Interviewer: What surface of Rof, the transcriptional antiterminator from Gammaproteobacteria, does this 73-residue minibinder cover?

The target sequence is MTSDYTPISCELYSEYELAIMRGRTLKVRWKDRYGMDRVETLRPTDLRTRRHAEFMIARNQLGQRRVLRLDRIVETQERGEA

The starting binder is MSLVEVGRQRVEAYLRKESAEDLAREGEAVIRFLRRLSVKADRQGDEEAVEELEELMRLVRRKVLEALAELAQ

In silico complex, binder last:
Amino acid sequence: MTSDYTPISCELYSEYELAIMRGRTLKVRWKDRYGMDRVETLRPTDLRTRRHAEFMIARNQLGQRRVLRLDRIVETQERGEA
Amino acid sequence: MSLVEVGRQRVEAYLRKESAEDLAREGEAVIRFLRRLSVKADRQGDEEAVEELEELMRLVRRKVLEALAELAQ
Repeated sequence: MTSDYTPISCELYSEYELAIMRGRTLKVRWKDRYGMDRVETLRPTDLRTRRHAEFMIARNQLGQRRVLRLDRIVETQERGEA
Repeated sequence: MSLVEVGRQRVEAYLRKESAEDLAREGEAVIRFLRRLSVKADRQGDEEAVEELEELMRLVRRKVLEALAELAQ
């Protein structure tokens, strides 16, 4: 039952919430379950708390759903925002 | 008072704001407060409370989006 999840900062969580509220698209770099770097352009739609971890729910440019653990997200950059 | 009831009271106070500017500006703080409650509920193993608090977060998010759309006119 013990989770190895490390909660992200309030500031970073707020950045994700703002992206959802303003309909922003993010270029997201994250570690997958095998530890490999993945990069994809995602539109976040929700943040969820389950089983002692927090997750981003998002859709990619093909409309595919992605579920990313927040502490495995390495970097984000807003896209289309200038 | 339960975590859900605390969250509801905070959201009810937020929803009493009368201007779109206030609703858009203050929604982030409300969502941060609700996040803290949902994390606490999750630590207590109270899955129903987590779901209810997340519904409150989505309600605030919708209200912020509505306010932003109004300001953009």

Designer: Its second and third helices cover a target helix, the neighboring strands and nearby loops. The structures and outcomes here are all computed predictions, with no measured affinities behind them. Each candidate is compared with the best design so far, which we call the reference.

Interviewer: Binder Asp42, in helix 2, rests against target Thr49 and hydrogen-bonds to His52 and the backbone of Arg51 and His52. Does the replacement D42S make a better binder?

Designer: No, it is predicted to be a poorer one. There is no reliable pose from which to read serine's contacts, so the cause is uncertain.

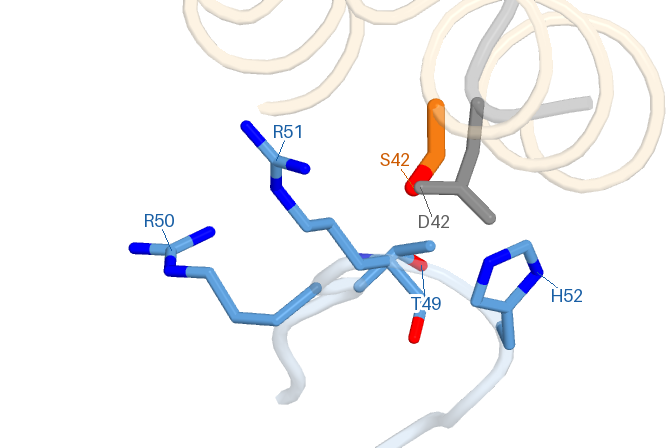
D42S near target Thr49, Arg51 and His52, with the old side chain in gray, the new one in orange and target residues in blue. Throughout, dashed lines are the polar contacts of just the one model drawn; the text follows the consensus of the predictions, so the two can differ.

Interviewer: Binder Arg35, also in helix 2, hydrogen-bonds to the target's Ile8 backbone, lies against Tyr13 and forms a salt bridge with target Glu54. Does R35I improve complementarity?

Designer: No, predicted binding worsens greatly. The candidate cannot be placed with confidence, though a branched hydrocarbon may be ill suited to those polar partners.

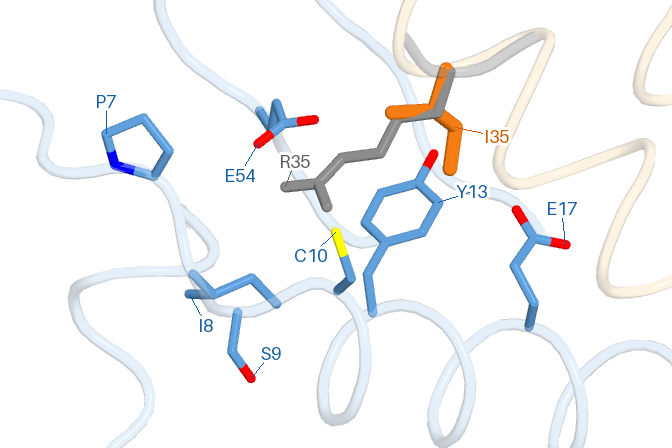
R35I overlaid on the reference pose, near target Ile8, Tyr13 and Glu54.

Interviewer: R35E puts an acid in place of that same arginine. Does it bring stronger binding?

Designer: No, computed binding weakens sharply. Again there is no trustworthy pose, but repulsion from target Glu54 is a plausible cause.

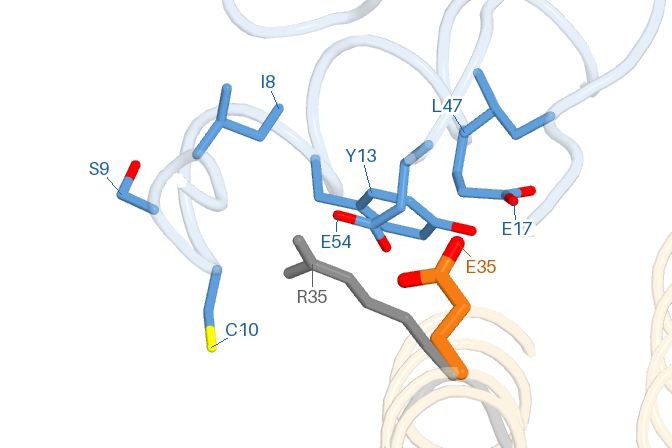
R35E overlaid on the reference pose, beside target Tyr13, Glu17 and Glu54.

Interviewer: D42G removes the binder side chain that meets target Thr49, Arg51 and His52. Is it predicted to strengthen or weaken binding?

Designer: Neither; predicted binding stays about the same, and we keep the reference. Glycine only grazes target Arg51. Aspartate's hydrogen bonds therefore seem dispensable, and their loss alone would not explain the serine result.

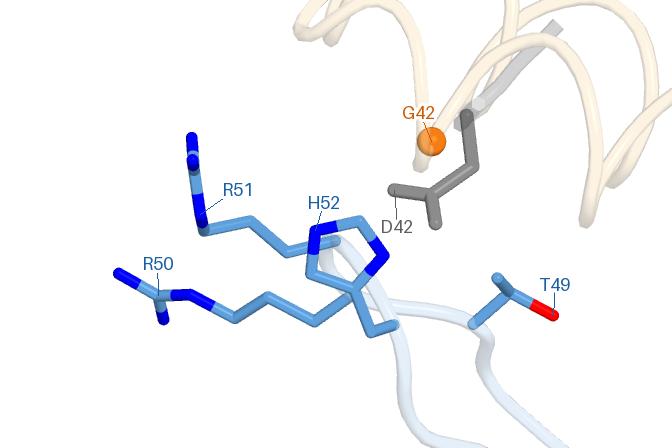
D42G beside target Thr49, Arg50, Arg51 and His52.

Interviewer: In helix 3, binder Leu68 leans on target Arg22. What is L68I likely to do to binding?

Designer: Likely nothing, so leucine stays. Isoleucine hardly reaches Arg22, while binder Arg32 gains contact with target Cys10. Close packing at position 68 may matter little.

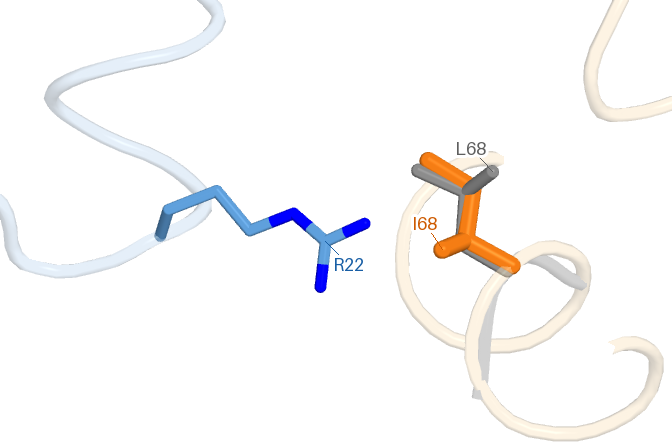
L68I beside target Arg22, with the old binder overlaid on the new pose.

Interviewer: A turn earlier, binder Leu65 sits against target Met21. What happens to binding with L65I?

Designer: It likely goes up a great deal, and this candidate becomes the reference. Isoleucine touches the same methionine, so the contacts do not explain the gain. Branching closer to the backbone may fit that hydrophobic surface better.

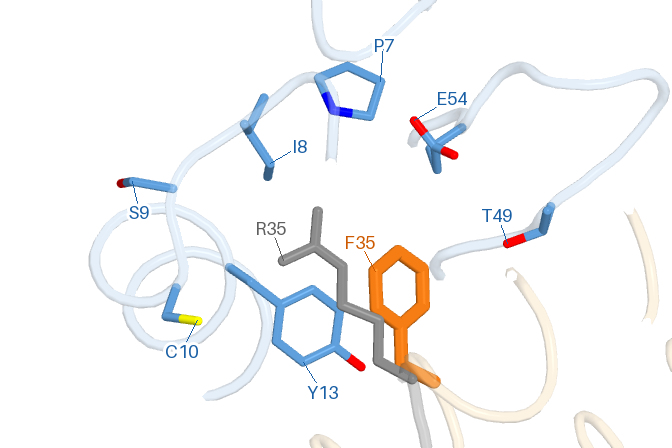
L65I beside target Met21 and Arg22.

Interviewer: With Ile65 carried forward, R35S shortens the binder side chain that reaches target Ile8, Tyr13 and Glu54. Is this a better binder?

Designer: Before that candidate, the order needs a correction: R35F precedes L65I, and its comparison is with the starting design.

Interviewer: Then how does R35F, which replaces that same arginine with an aromatic ring, compare with the start?

Designer: It is predicted to bind more weakly and is not kept. Phenylalanine lies against target Tyr13 and Glu54 without the hydrogen bond or salt bridge. Binder Glu28 gains contact with target Leu18, and binder Arg32 hydrogen-bonds to Ser14, but a nonpolar ring beside an acid may be costly.

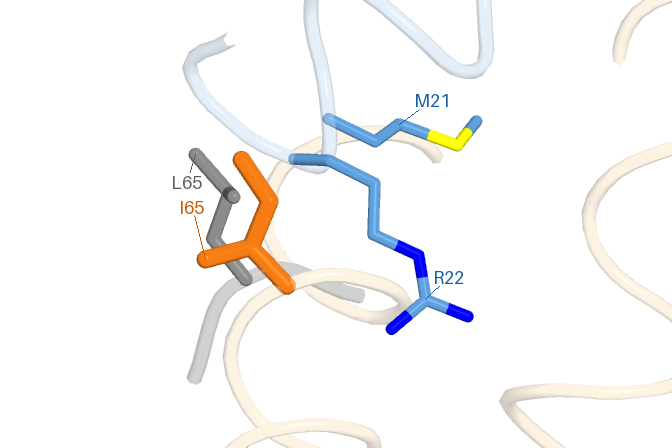
L65I, the replacement that follows R35F, beside target Met21 and Arg22.

Interviewer: And is R35S better than the Ile65 reference?

Designer: No, they are predicted to be on par, and arginine stays. Serine keeps only the Tyr13 contact. Binder Glu28 now meets target Ser14 and Met21, and binder Arg32 hydrogen-bonds to Ser14, while binder Val50 and Leu68 lose touch with Thr49 and Arg22, respectively. The salt bridge seems not to be essential here, perhaps because a small polar residue leaves room for water.

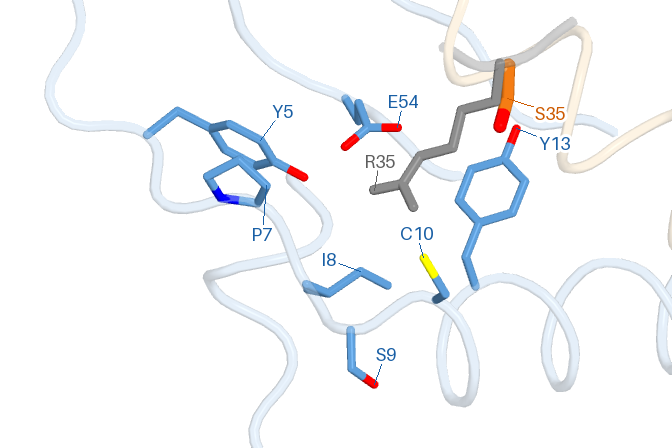
R35S near target Ile8, Tyr13 and Glu54.

Interviewer: R35M swaps that arginine for a long, uncharged side chain. Does it improve the fit?

Designer: No, modelled binding becomes much worse. Methionine touches target Tyr13, and binder Glu28 and Arg32 gain contacts with Ser14, much as with serine, so contacts alone do not explain the difference. Hydrophobic bulk may shield the target's polar groups without satisfying them, which would also fit isoleucine and phenylalanine.

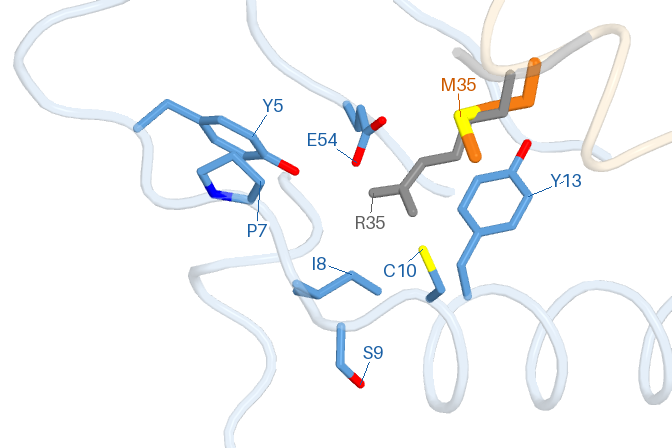
R35M near target Ile8, Tyr13 and Glu54.

Interviewer: Binder Arg32, in helix 2, only brushes target Cys10 and Ser14. Does R32M bring stronger binding?

Designer: Yes, stronger binding is predicted, and this becomes the reference. Methionine settles against target Cys10, Tyr13 and Ser14. Its flexible, nonpolar chain probably covers this face of the helix better than a charged one does.

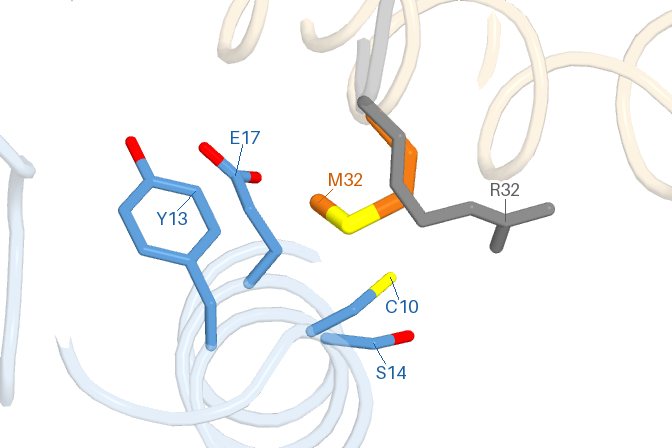
R32M beside target Cys10, Tyr13 and Ser14.

Interviewer: In this reference, binder Asp42 touches target Thr49 and His52, hydrogen-bonding to the histidine and its backbone. Is D42S predicted to strengthen or weaken binding here?

Designer: Neither; predicted binding is about level, so aspartate remains. Ser42 still hydrogen-bonds to His52. Binder Glu54 gains a hydrogen bond to target Thr49, and binder Arg61 loses contact with Met21. The cost of this replacement apparently depends on the rest of the interface.

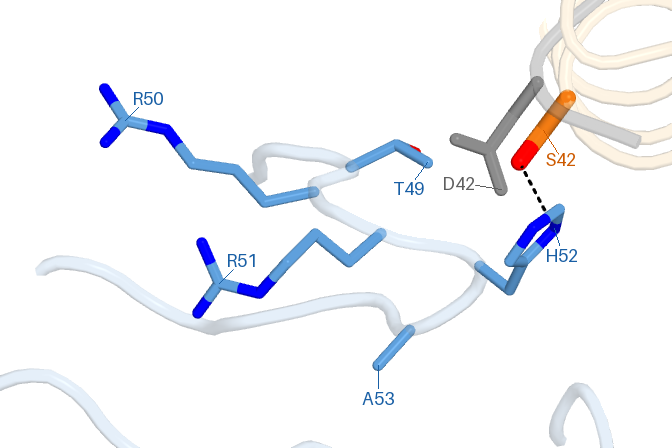
D42S beside target Thr49, His52 and Ala53.

Interviewer: Binder Glu28, in helix 2, touches and hydrogen-bonds to target Ser14. What is E28K likely to do?

Designer: Likely nothing to binding, and it is not carried forward. Lysine keeps the contact without the hydrogen bond, suggesting that neither that bond nor the sign of the charge matters much.

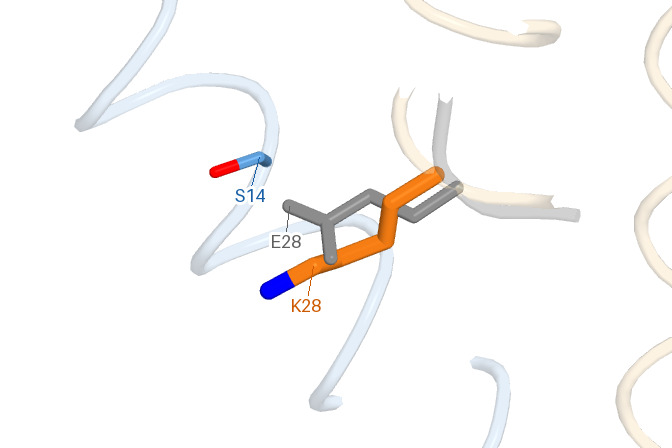
E28K beside target Ser14.

Interviewer: Binder Arg58, in helix 3, forms a salt bridge with target Asp46 and lies near the like-charged Arg48. What happens with R58P?

Designer: Binding likely goes down steeply. Proline makes no lasting target contact, and binder Met57 loses its packing against Tyr13. Besides removing the salt bridge, proline probably distorts the helix, and this candidate cannot separate the two effects.

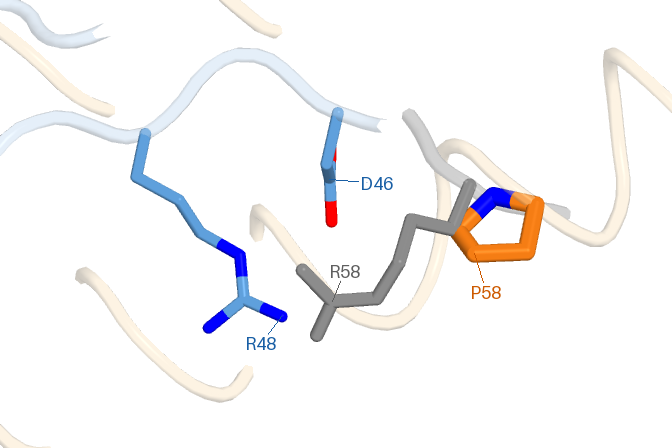
R58P near target Asp46 and Arg48.

Interviewer: Binder Ser38, in helix 2, scarcely reaches target Thr49. Is the S38Q version a better binder?

Designer: Yes, it is predicted to be better, and it becomes the reference. Glutamine hydrogen-bonds to Thr49, probably thanks to its longer reach. Binder Val39 also gains contact with target Pro7, while binder Arg61 loses contact with Met21.

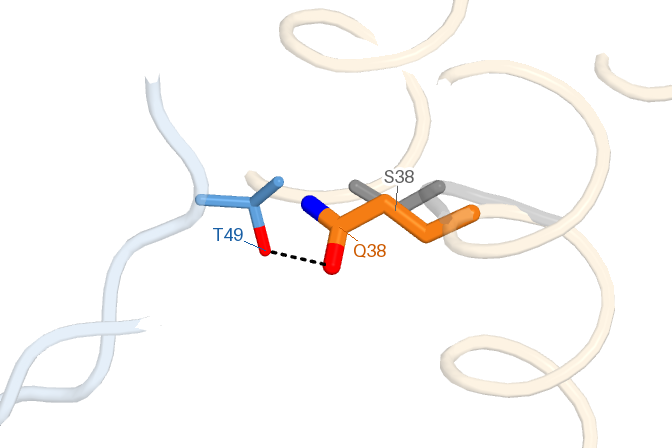
S38Q beside target Thr49.

Interviewer: Binder Met32 lies across target Cys10, Tyr13 and Ser14. Does M32W improve complementarity?

Designer: No, expected binding worsens greatly. Tryptophan keeps only Cys10, although binder Leu68 gains contact with target Arg22. The rigid ring probably cannot follow the surface as methionine does.

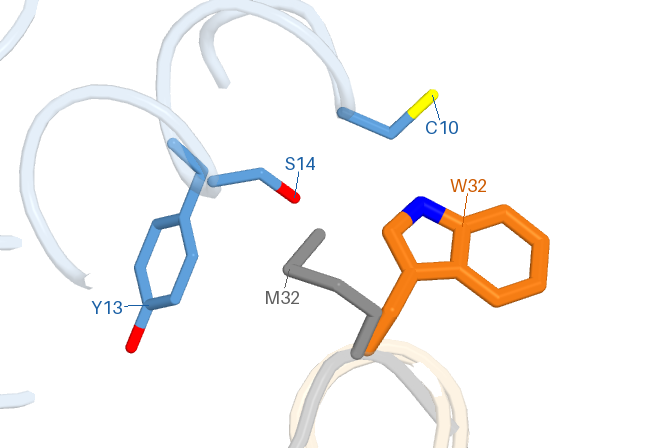
M32W beside target Cys10, Tyr13 and Ser14.

Interviewer: Binder Arg35 still engages target Ile8, Tyr13 and Glu54. Does R35E bring stronger binding than the present reference?

Designer: No, predicted binding is far weaker, with no dependable pose. The gains elsewhere apparently cannot offset an acid near target Glu54.

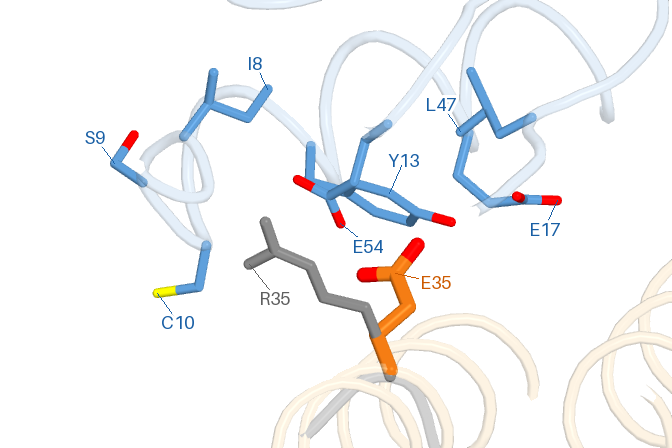
R35E overlaid on the reference pose, near target Ile8, Tyr13 and Glu54.

Interviewer: Which design comes out best overall?

Designer: The one carrying L65I, R32M and S38Q. It is predicted to bind far better than the start, with a confidently modelled interface.

Its sequence is MSLVEVGRQRVEAYLRKESAEDLAREGEAVIMFLRRLQVKADRQGDEEAVEELEELMRLVRRKVIEALAELAQ

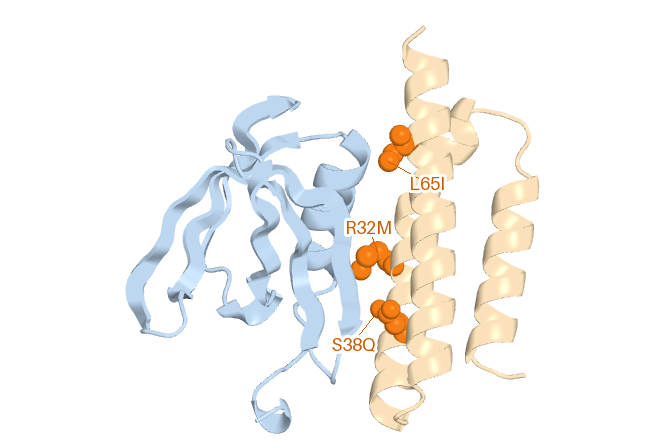
The final complex, with the target in pale blue, the binder in pale orange and the side chains changed by L65I, R32M and S38Q as orange spheres.

Interviewer: What does this target want from a binder?

Designer: Along the target helix, the predictions favor well-fitted hydrophobic side chains: isoleucine at binder position 65 against Met21, and flexible methionine at 32 across Cys10, Tyr13 and Ser14. Toward the strands they favor polar partners: glutamine at 38 reaching target Thr49, and arginine at 35 pairing with target Glu54, though serine is tolerated there. Binder Arg58 and Arg61 also form salt bridges with target Asp46, but their individual worth is not isolated.

Binder positions 28 and 68 look more forgiving, as does 42 in some settings. The predictions argue against an acid or a bulky hydrophobic residue at 35, tryptophan at 32, and proline within the helix at 58.